Biochemist: The target is a bacterial cytidine deaminase: MEKEKLVRAAYQAKEFSYAPYSNFHVGAALLGESGRVYLGCNIENAAFSPTNCAERTAVFKAVSEGERKFKAIALAGDKEEYLTPCGVCRQVMAEFCDPGDFQVICAKNETDFRVYTLQELFPEGFSPENL

The starting binder is a nanobody: EVQLVESGGGLVQPGRSLTLSCAASGFTVDNNLMTWYRQAPGKQRELVAFILNSQINYMDSVKGRFTISRDNAKNSIYLQMNSLRPEDTALYYCAALPLSFDEDVEARLYWGQGTQVTVSS

Modelled complex:
Amino acid sequence: MEKEKLVRAAYQAKEFSYAPYSNFHVGAALLGESGRVYLGCNIENAAFSPTNCAERTAVFKAVSEGERKFKAIALAGDKEEYLTPCGVCRQVMAEFCDPGDFQVICAKNETDFRVYTLQELFPEGFSPENL
Amino acid sequence: EVQLVESGGGLVQPGRSLTLSCAASGFTVDNNLMTWYRQAPGKQRELVAFILNSQINYMDSVKGRFTISRDNAKNSIYLQMNSLRPEDTALYYCAALPLSFDEDVEARLYWGQGTQVTVSS
Repeated sequence: MEKEKLVRAAYQAKEFSYAPYSNFHVGAALLGESGRVYLGCNIENAAFSPTNCAERTAVFKAVSEGERKFKAIALAGDKEEYLTPCGVCRQVMAEFCDPGDFQVICAKNETDFRVYTLQELFPEGFSPENL
Repeated sequence: EVQLVESGGGLVQPGRSLTLSCAASGFTVDNNLMTWYRQAPGKQRELVAFILNSQINYMDSVKGRFTISRDNAKNSIYLQMNSLRPEDTALYYCAALPLSFDEDVEARLYWGQGTQVTVSS
């Protein structure tokens, strides 16, 4: 798989983005250990700071449905650039995901994407193991 | 081979209802991203609704009027269209993005041939 399958799902999720302020739309597709895929999109807010990223939308949806272990997430945006998660989203993923095994798929388009481990994107990251 | 066959379109008066069906073969509709699209004459194809497990979304103009559903036993999805308006007139397509690892299908979007819905007085 089918990293292409997750990337295409992320592009479909992008269609539901609420981004009236930045006009930058992002979709996410999160693969759980169950094999279920959870979709998310960015949801902007007029006060800006309550804005919720696509990846957090997908993670919070999955956790609220009782799944807390994940294999991979794909991210898709409006630009022909490899879209990487912001620092807040990396921290949110570090709460639930194994940094050595969890894959972050950063799409440029539906067939061109880069794959990172969470470790590669968030080295020395704070996690529950630090408590 | 993946196939999607839409049915249930027709000519109806404004305010009436239709149910569209999409029967799938070559993969299961469960755990896969199933979508209804529509294309009005002279316009680009637009996403109407999708279903993926418990995740359901609708475009704003159809919320409260249309309901997407899935029947795993019949390997089908449906679009219940209530309170139809002339602007809902379009060729409606079923589309699938297979996400299951258990099925040997290509990682691409599959399309049906479409079913025509015409809403006029």

Where do they meet?

Structural biologist: The nanobody's CDR3 lies against a target helix bearing Lys5, Arg8 and Ala9. CDR2 covers a target strand, Val37 to Leu39, and reaches the helical residues Phe16, Lys61 and Glu65. Numbering is sequential along each chain and follows no antibody scheme. All structures and binding outcomes here are predictions, with no affinity measurements behind them.

Biochemist: What does Leu109Ile do in CDR3?

Structural biologist: Leu109 only grazes the target's Gln12. Computed binding holds level, so the starting design remains the current lead. Isoleucine makes no lasting contact, which suggests a peripheral position.

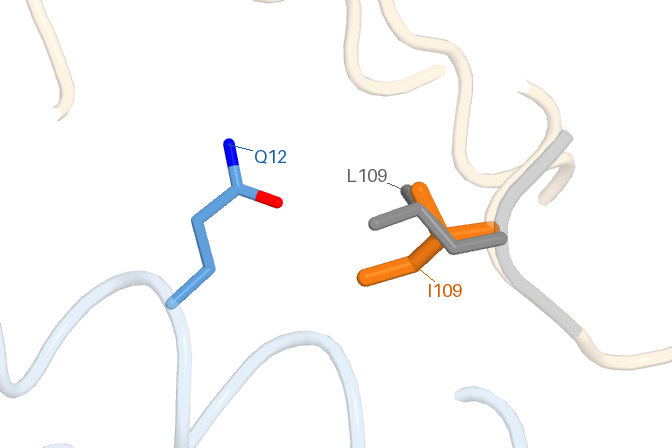
Leu109Ile near Gln12, with the old side chain gray, the new one orange and target residues blue. The close-ups each come from a single predicted structure, whose polar contacts are dashed; the discussion ignores those that don't recur across predictions.

Biochemist: And Leu52Gln in CDR2?

Structural biologist: Leu52 rests against the target's Val37 and Leu39. Computed binding goes down sharply, and no reliable binding pose emerges. A polar amide is probably a poor partner for those hydrophobic side chains.

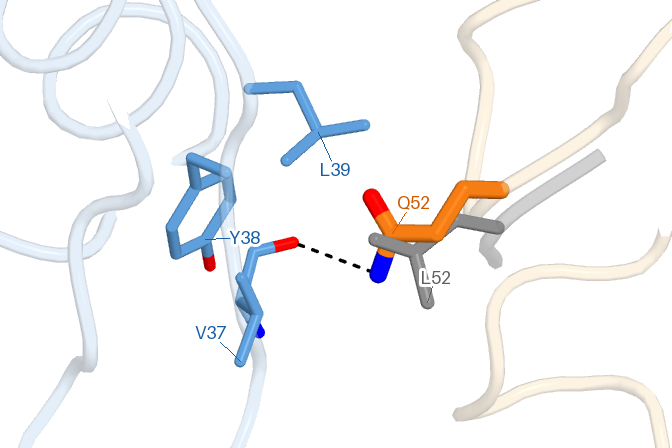
Leu52Gln with target residues Val37, Tyr38 and Leu39.

Biochemist: What about Ser100Pro in CDR3?

Structural biologist: The backbone of Ser100 hydrogen-bonds to the target's Lys5. Computed binding is essentially unchanged, and serine stays. Proline lies against target Glu2, Lys5, Leu6 and Leu31, while the backbones of binder Asp102 and Val105 gain hydrogen bonds to Lys5. However, binder Leu99 and Phe101 lose some packing, so gains and losses may cancel.

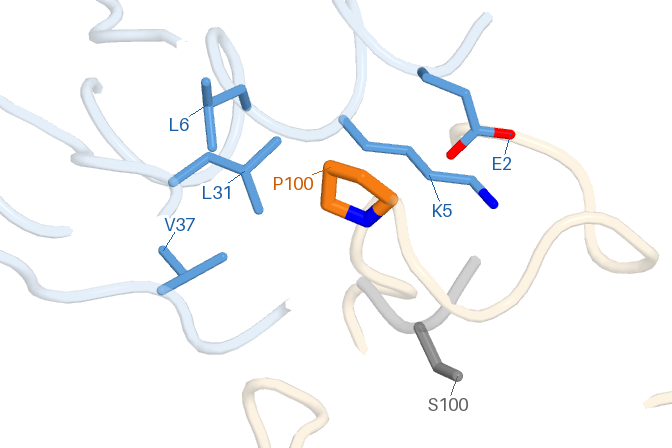
Ser100Pro, with the old binder overlaid on the new pose, near target Glu2, Lys5, Leu6 and Leu31.

Biochemist: How does Leu97Tyr fare?

Structural biologist: Leu97, in CDR3, sits against Arg8 and Ala9 of the target helix. Computed binding goes down a long way. The nanobody can no longer be placed with confidence, perhaps because the phenol ring is too large for that space.

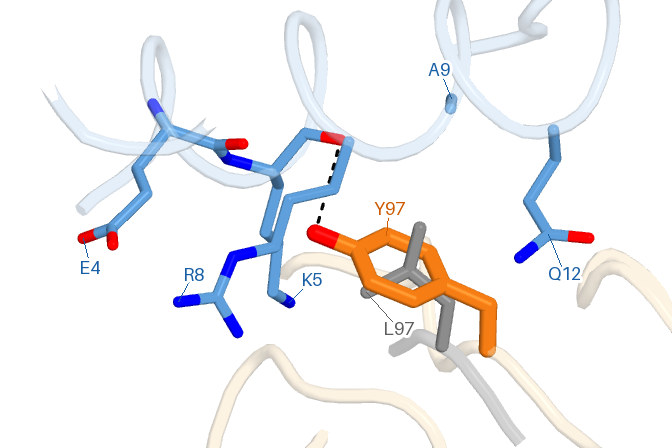
Leu97Tyr beside target Lys5, Arg8, Ala9 and Gln12.

Biochemist: What happens with Val105Leu?

Structural biologist: Val105, also in CDR3, brushes the target's Lys5. Computed binding goes up, making this design the current lead. Leucine only skims target Met1 and Lys5, so the contacts do not explain the gain.

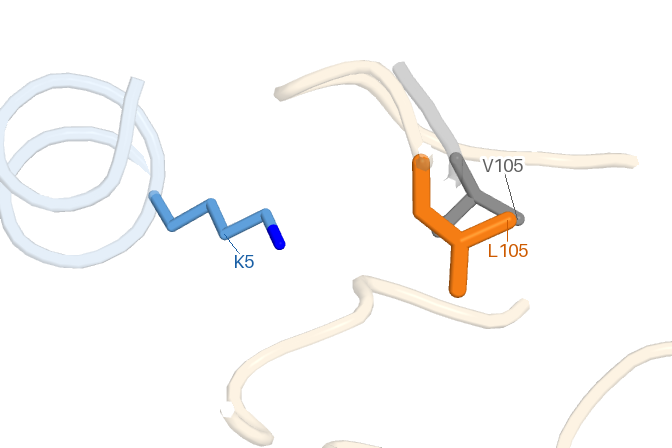
Val105Leu next to target Lys5.

Biochemist: With Leu105 in place, what does Leu97Phe do?

Structural biologist: It replaces the leucine lying on target Arg8 and Ala9, and computed binding goes down. Phenylalanine meets Lys5 and Arg8 instead. Binder Leu99 also loses Ala9, and binder Gln55 loses a hydrogen bond to target Lys61. Since both aromatic substitutions do worse, ring bulk is the likely problem, with tyrosine's hydroxyl perhaps adding to it.

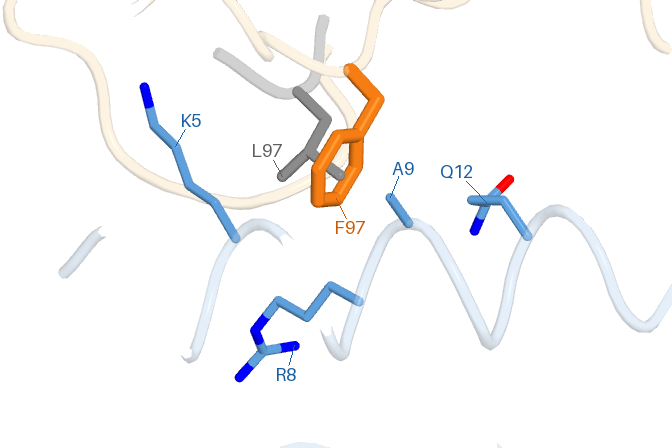
Leu97Phe among target Lys5, Arg8, Ala9 and Gln12.

Biochemist: And Ala107Glu, further along CDR3?

Structural biologist: Ala107 nestles against the target's Met1, Glu4 and Lys5, and its backbone hydrogen-bonds to Arg8. Here computed binding goes down. Glutamate keeps only a faint contact with Arg8, and binder Leu99 loses its packing against target Ala9. The longer side chain may not fit, and Glu4 may repel its charge.

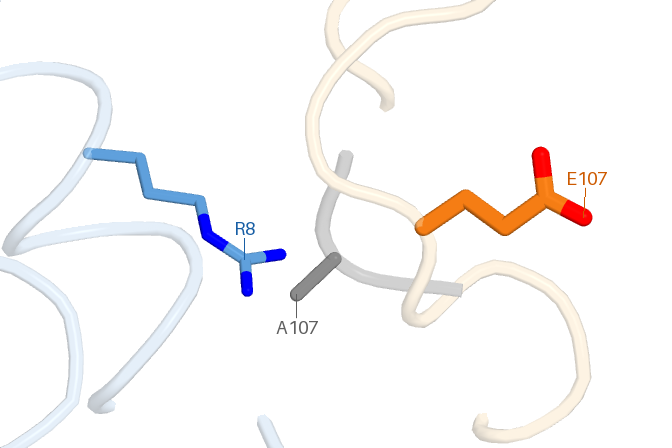
Ala107Glu near target Arg8, with the old binder overlaid on the new pose.

Biochemist: What comes of Leu99His?

Structural biologist: Leu99 in CDR3 bridges the target's helix and strand, touching Lys5, Ala9 and Val37. Computed binding goes down steeply, leaving no dependable pose. A flat, polar imidazole probably cannot stand in for leucine on this largely nonpolar surface.

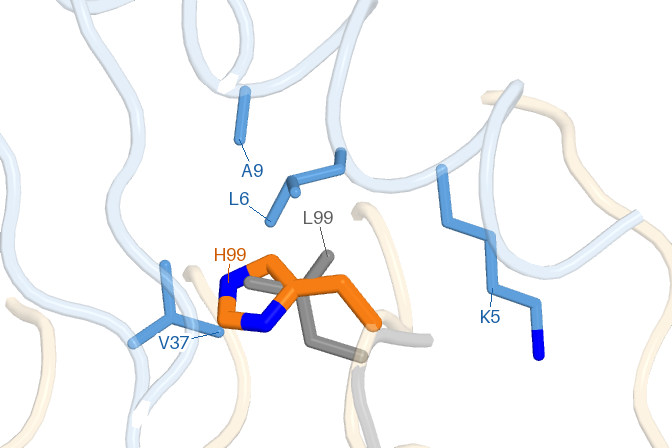
Leu99His with target Lys5, Leu6, Ala9 and Val37.

Biochemist: Back in CDR2, what about Ser54Arg?

Structural biologist: Ser54 donates a hydrogen bond to the target's Glu65. Computed binding stays about the same, and the substitution is not kept. Despite its opposite charge, arginine hardly engages Glu65, which suggests the original hydrogen bond is dispensable.

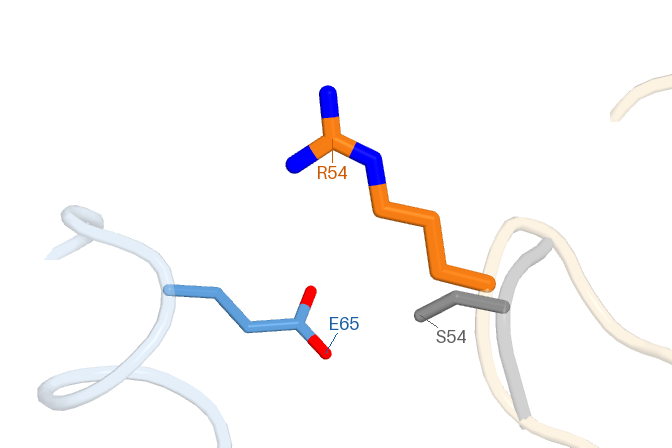
Ser54Arg beside target Glu65.

Biochemist: How does Ala107Tyr compare with the current lead?

Structural biologist: This is again the alanine tucked against target Met1, Glu4 and Lys5, with its backbone bonded to Arg8. Computed binding goes down by a wide margin, and no clear pose is predicted. Taken with glutamate, this suggests that the loop needs a small side chain here to approach the helix.

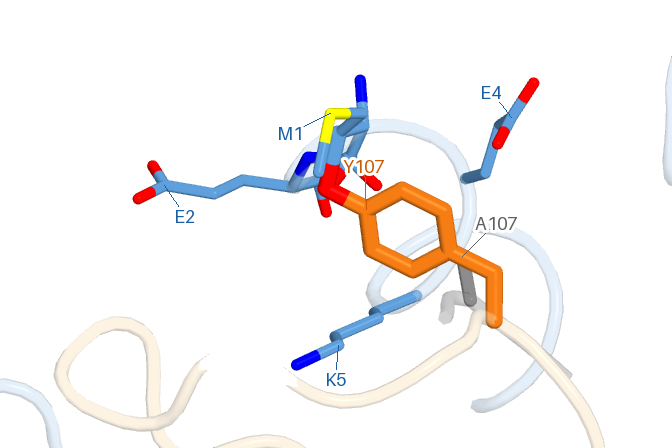
Ala107Tyr near target Met1, Glu2, Glu4 and Lys5.

Biochemist: And Asn53Tyr in CDR2?

Structural biologist: Asn53 lightly touches the target's Arg36 and Val37. There is no real change in computed binding, so asparagine stays. Tyrosine settles against both residues and hydrogen-bonds to the Val37 backbone. The cost of shedding water or ordering the side chain may offset those contacts.

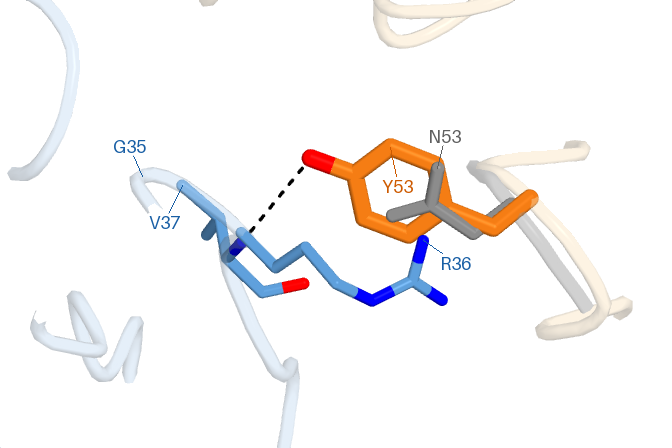
Asn53Tyr alongside target Gly35, Arg36 and Val37.

Biochemist: What is the effect of Leu99Tyr?

Structural biologist: Leu99 spans target Lys5, Ala9 and Val37. With tyrosine, computed binding goes down heavily and the pose becomes uncertain. Histidine and tyrosine are both rigid rings with polar groups, so this spot seems to prefer an aliphatic side chain.

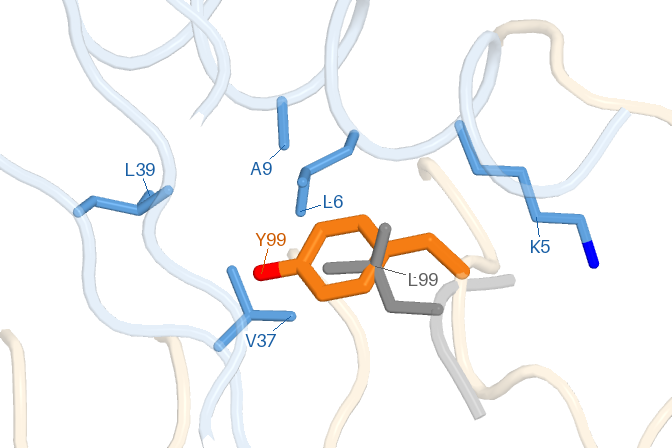
Leu99Tyr among target Lys5, Leu6, Ala9, Val37 and Leu39.

Biochemist: What about Leu52Ala?

Structural biologist: Leu52 covers Val37 and Leu39 on the target strand. Computed binding goes far down, without a trustworthy pose. Alanine is nonpolar but short, whereas glutamine is long but polar, so the position probably needs both reach and hydrophobicity.

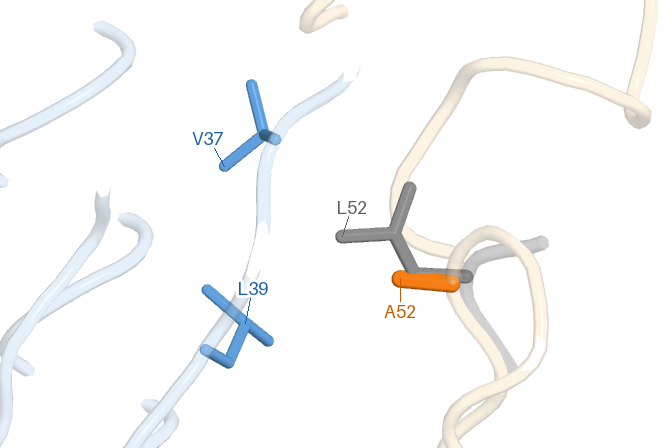
Leu52Ala with target Val37 and Leu39.

Biochemist: And Gln55Ser, in the same loop?

Structural biologist: Gln55 hydrogen-bonds to the target backbone at Val37 and Leu39, lies against Tyr38 and Lys61, and also hydrogen-bonds to Lys61. The substitution makes computed binding go down. Serine retains just a glancing contact with Lys61 and is presumably too short to reach the strand.

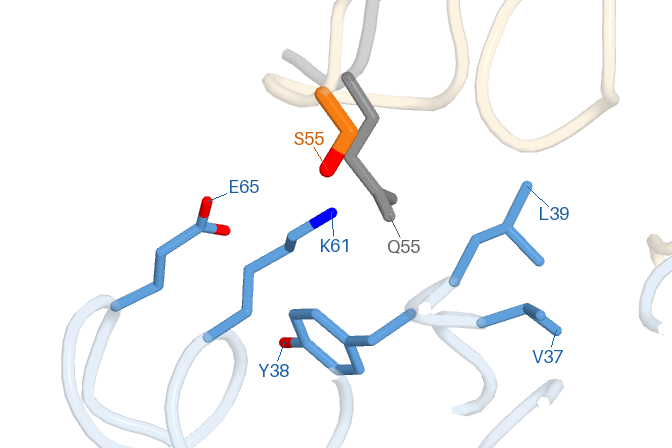
Gln55Ser near target Val37, Tyr38, Leu39 and Lys61.

Biochemist: What does Asn57Gly do?

Structural biologist: Asn57 in CDR2 leans on the target's Phe16. Computed binding goes up, and this design, which retains Leu105, becomes the current lead. Glycine scarcely contacts Phe16. Removing a polar group beside the ring, or freeing the backbone, might help, but the contacts alone give no explanation.

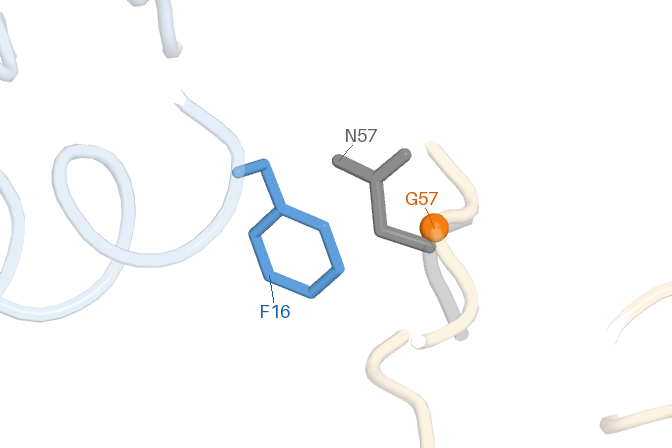
Asn57Gly beside target Phe16.

Biochemist: How does Ser100Asn fare on that background?

Structural biologist: In the current lead, Ser100 only brushes the target's Lys5. With asparagine, computed binding goes up, and the substitution is kept. Asparagine has no persistent target contact, but neighboring Phe101 gains packing against target Leu6. The benefit may be indirect, through a loop shape that avoids the packing losses seen with proline.

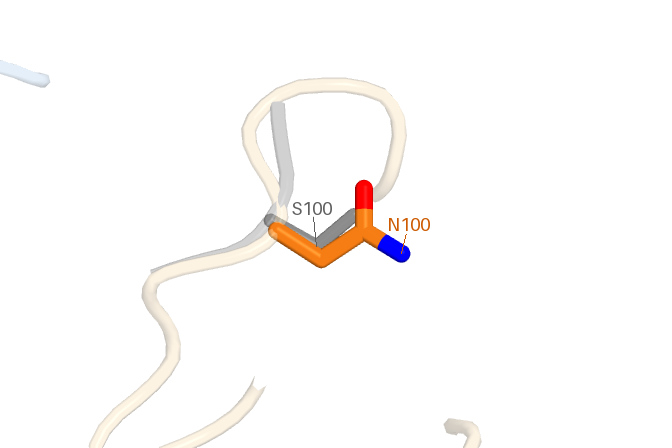
Ser100Asn, with no target residue close enough to be drawn.

Biochemist: Which design is best overall?

Structural biologist: The one combining Asn57Gly, Ser100Asn and Val105Leu: EVQLVESGGGLVQPGRSLTLSCAASGFTVDNNLMTWYRQAPGKQRELVAFILNSQIGYMDSVKGRFTISRDNAKNSIYLQMNSLRPEDTALYYCAALPLNFDEDLEARLYWGQGTQVTVSS

Its computed binding is far above that of the starting design, and its interface is confidently predicted.

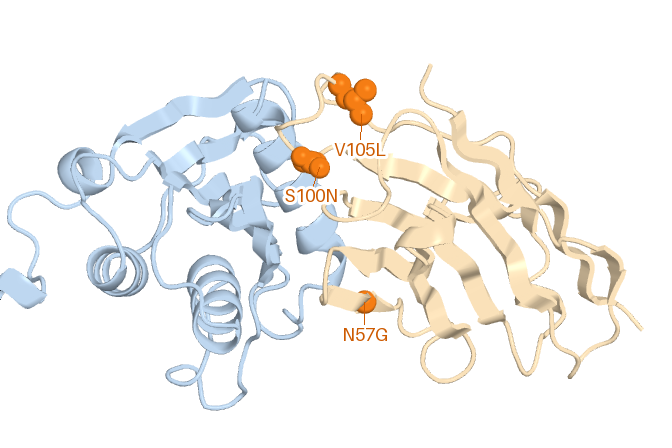
The whole final complex, with the target pale blue, the binder pale orange and side chains that differ from the start as orange spheres.

Biochemist: So what does this target want from a binder?

Structural biologist: The predictions favor a core of binder leucines: Leu52 on target Val37 and Leu39, Leu97 on Arg8 and Ala9, and Leu99 between helix and strand. They also favor a small Ala107 close to the helix, and a Gln55 long enough to hydrogen-bond to the strand's backbone.

Around that core, binder Leu33 and Thr35 meet target Gln12, binder Leu47, Phe50 and Met59 surround target Phe16, and binder Phe101 covers target Leu6 and Leu31, though no substitution tests these positions. The predicted gains come at the margins, from Gly57, Asn100 and Leu105, none of which adds firm packing of its own.

The predictions argue against aromatic rings at binder positions 97 and 99, a polar or short side chain at 52, a large or acidic one at 107, and shortening 55. Extra contacts alone, as with Tyr53 or Pro100, need not raise computed binding.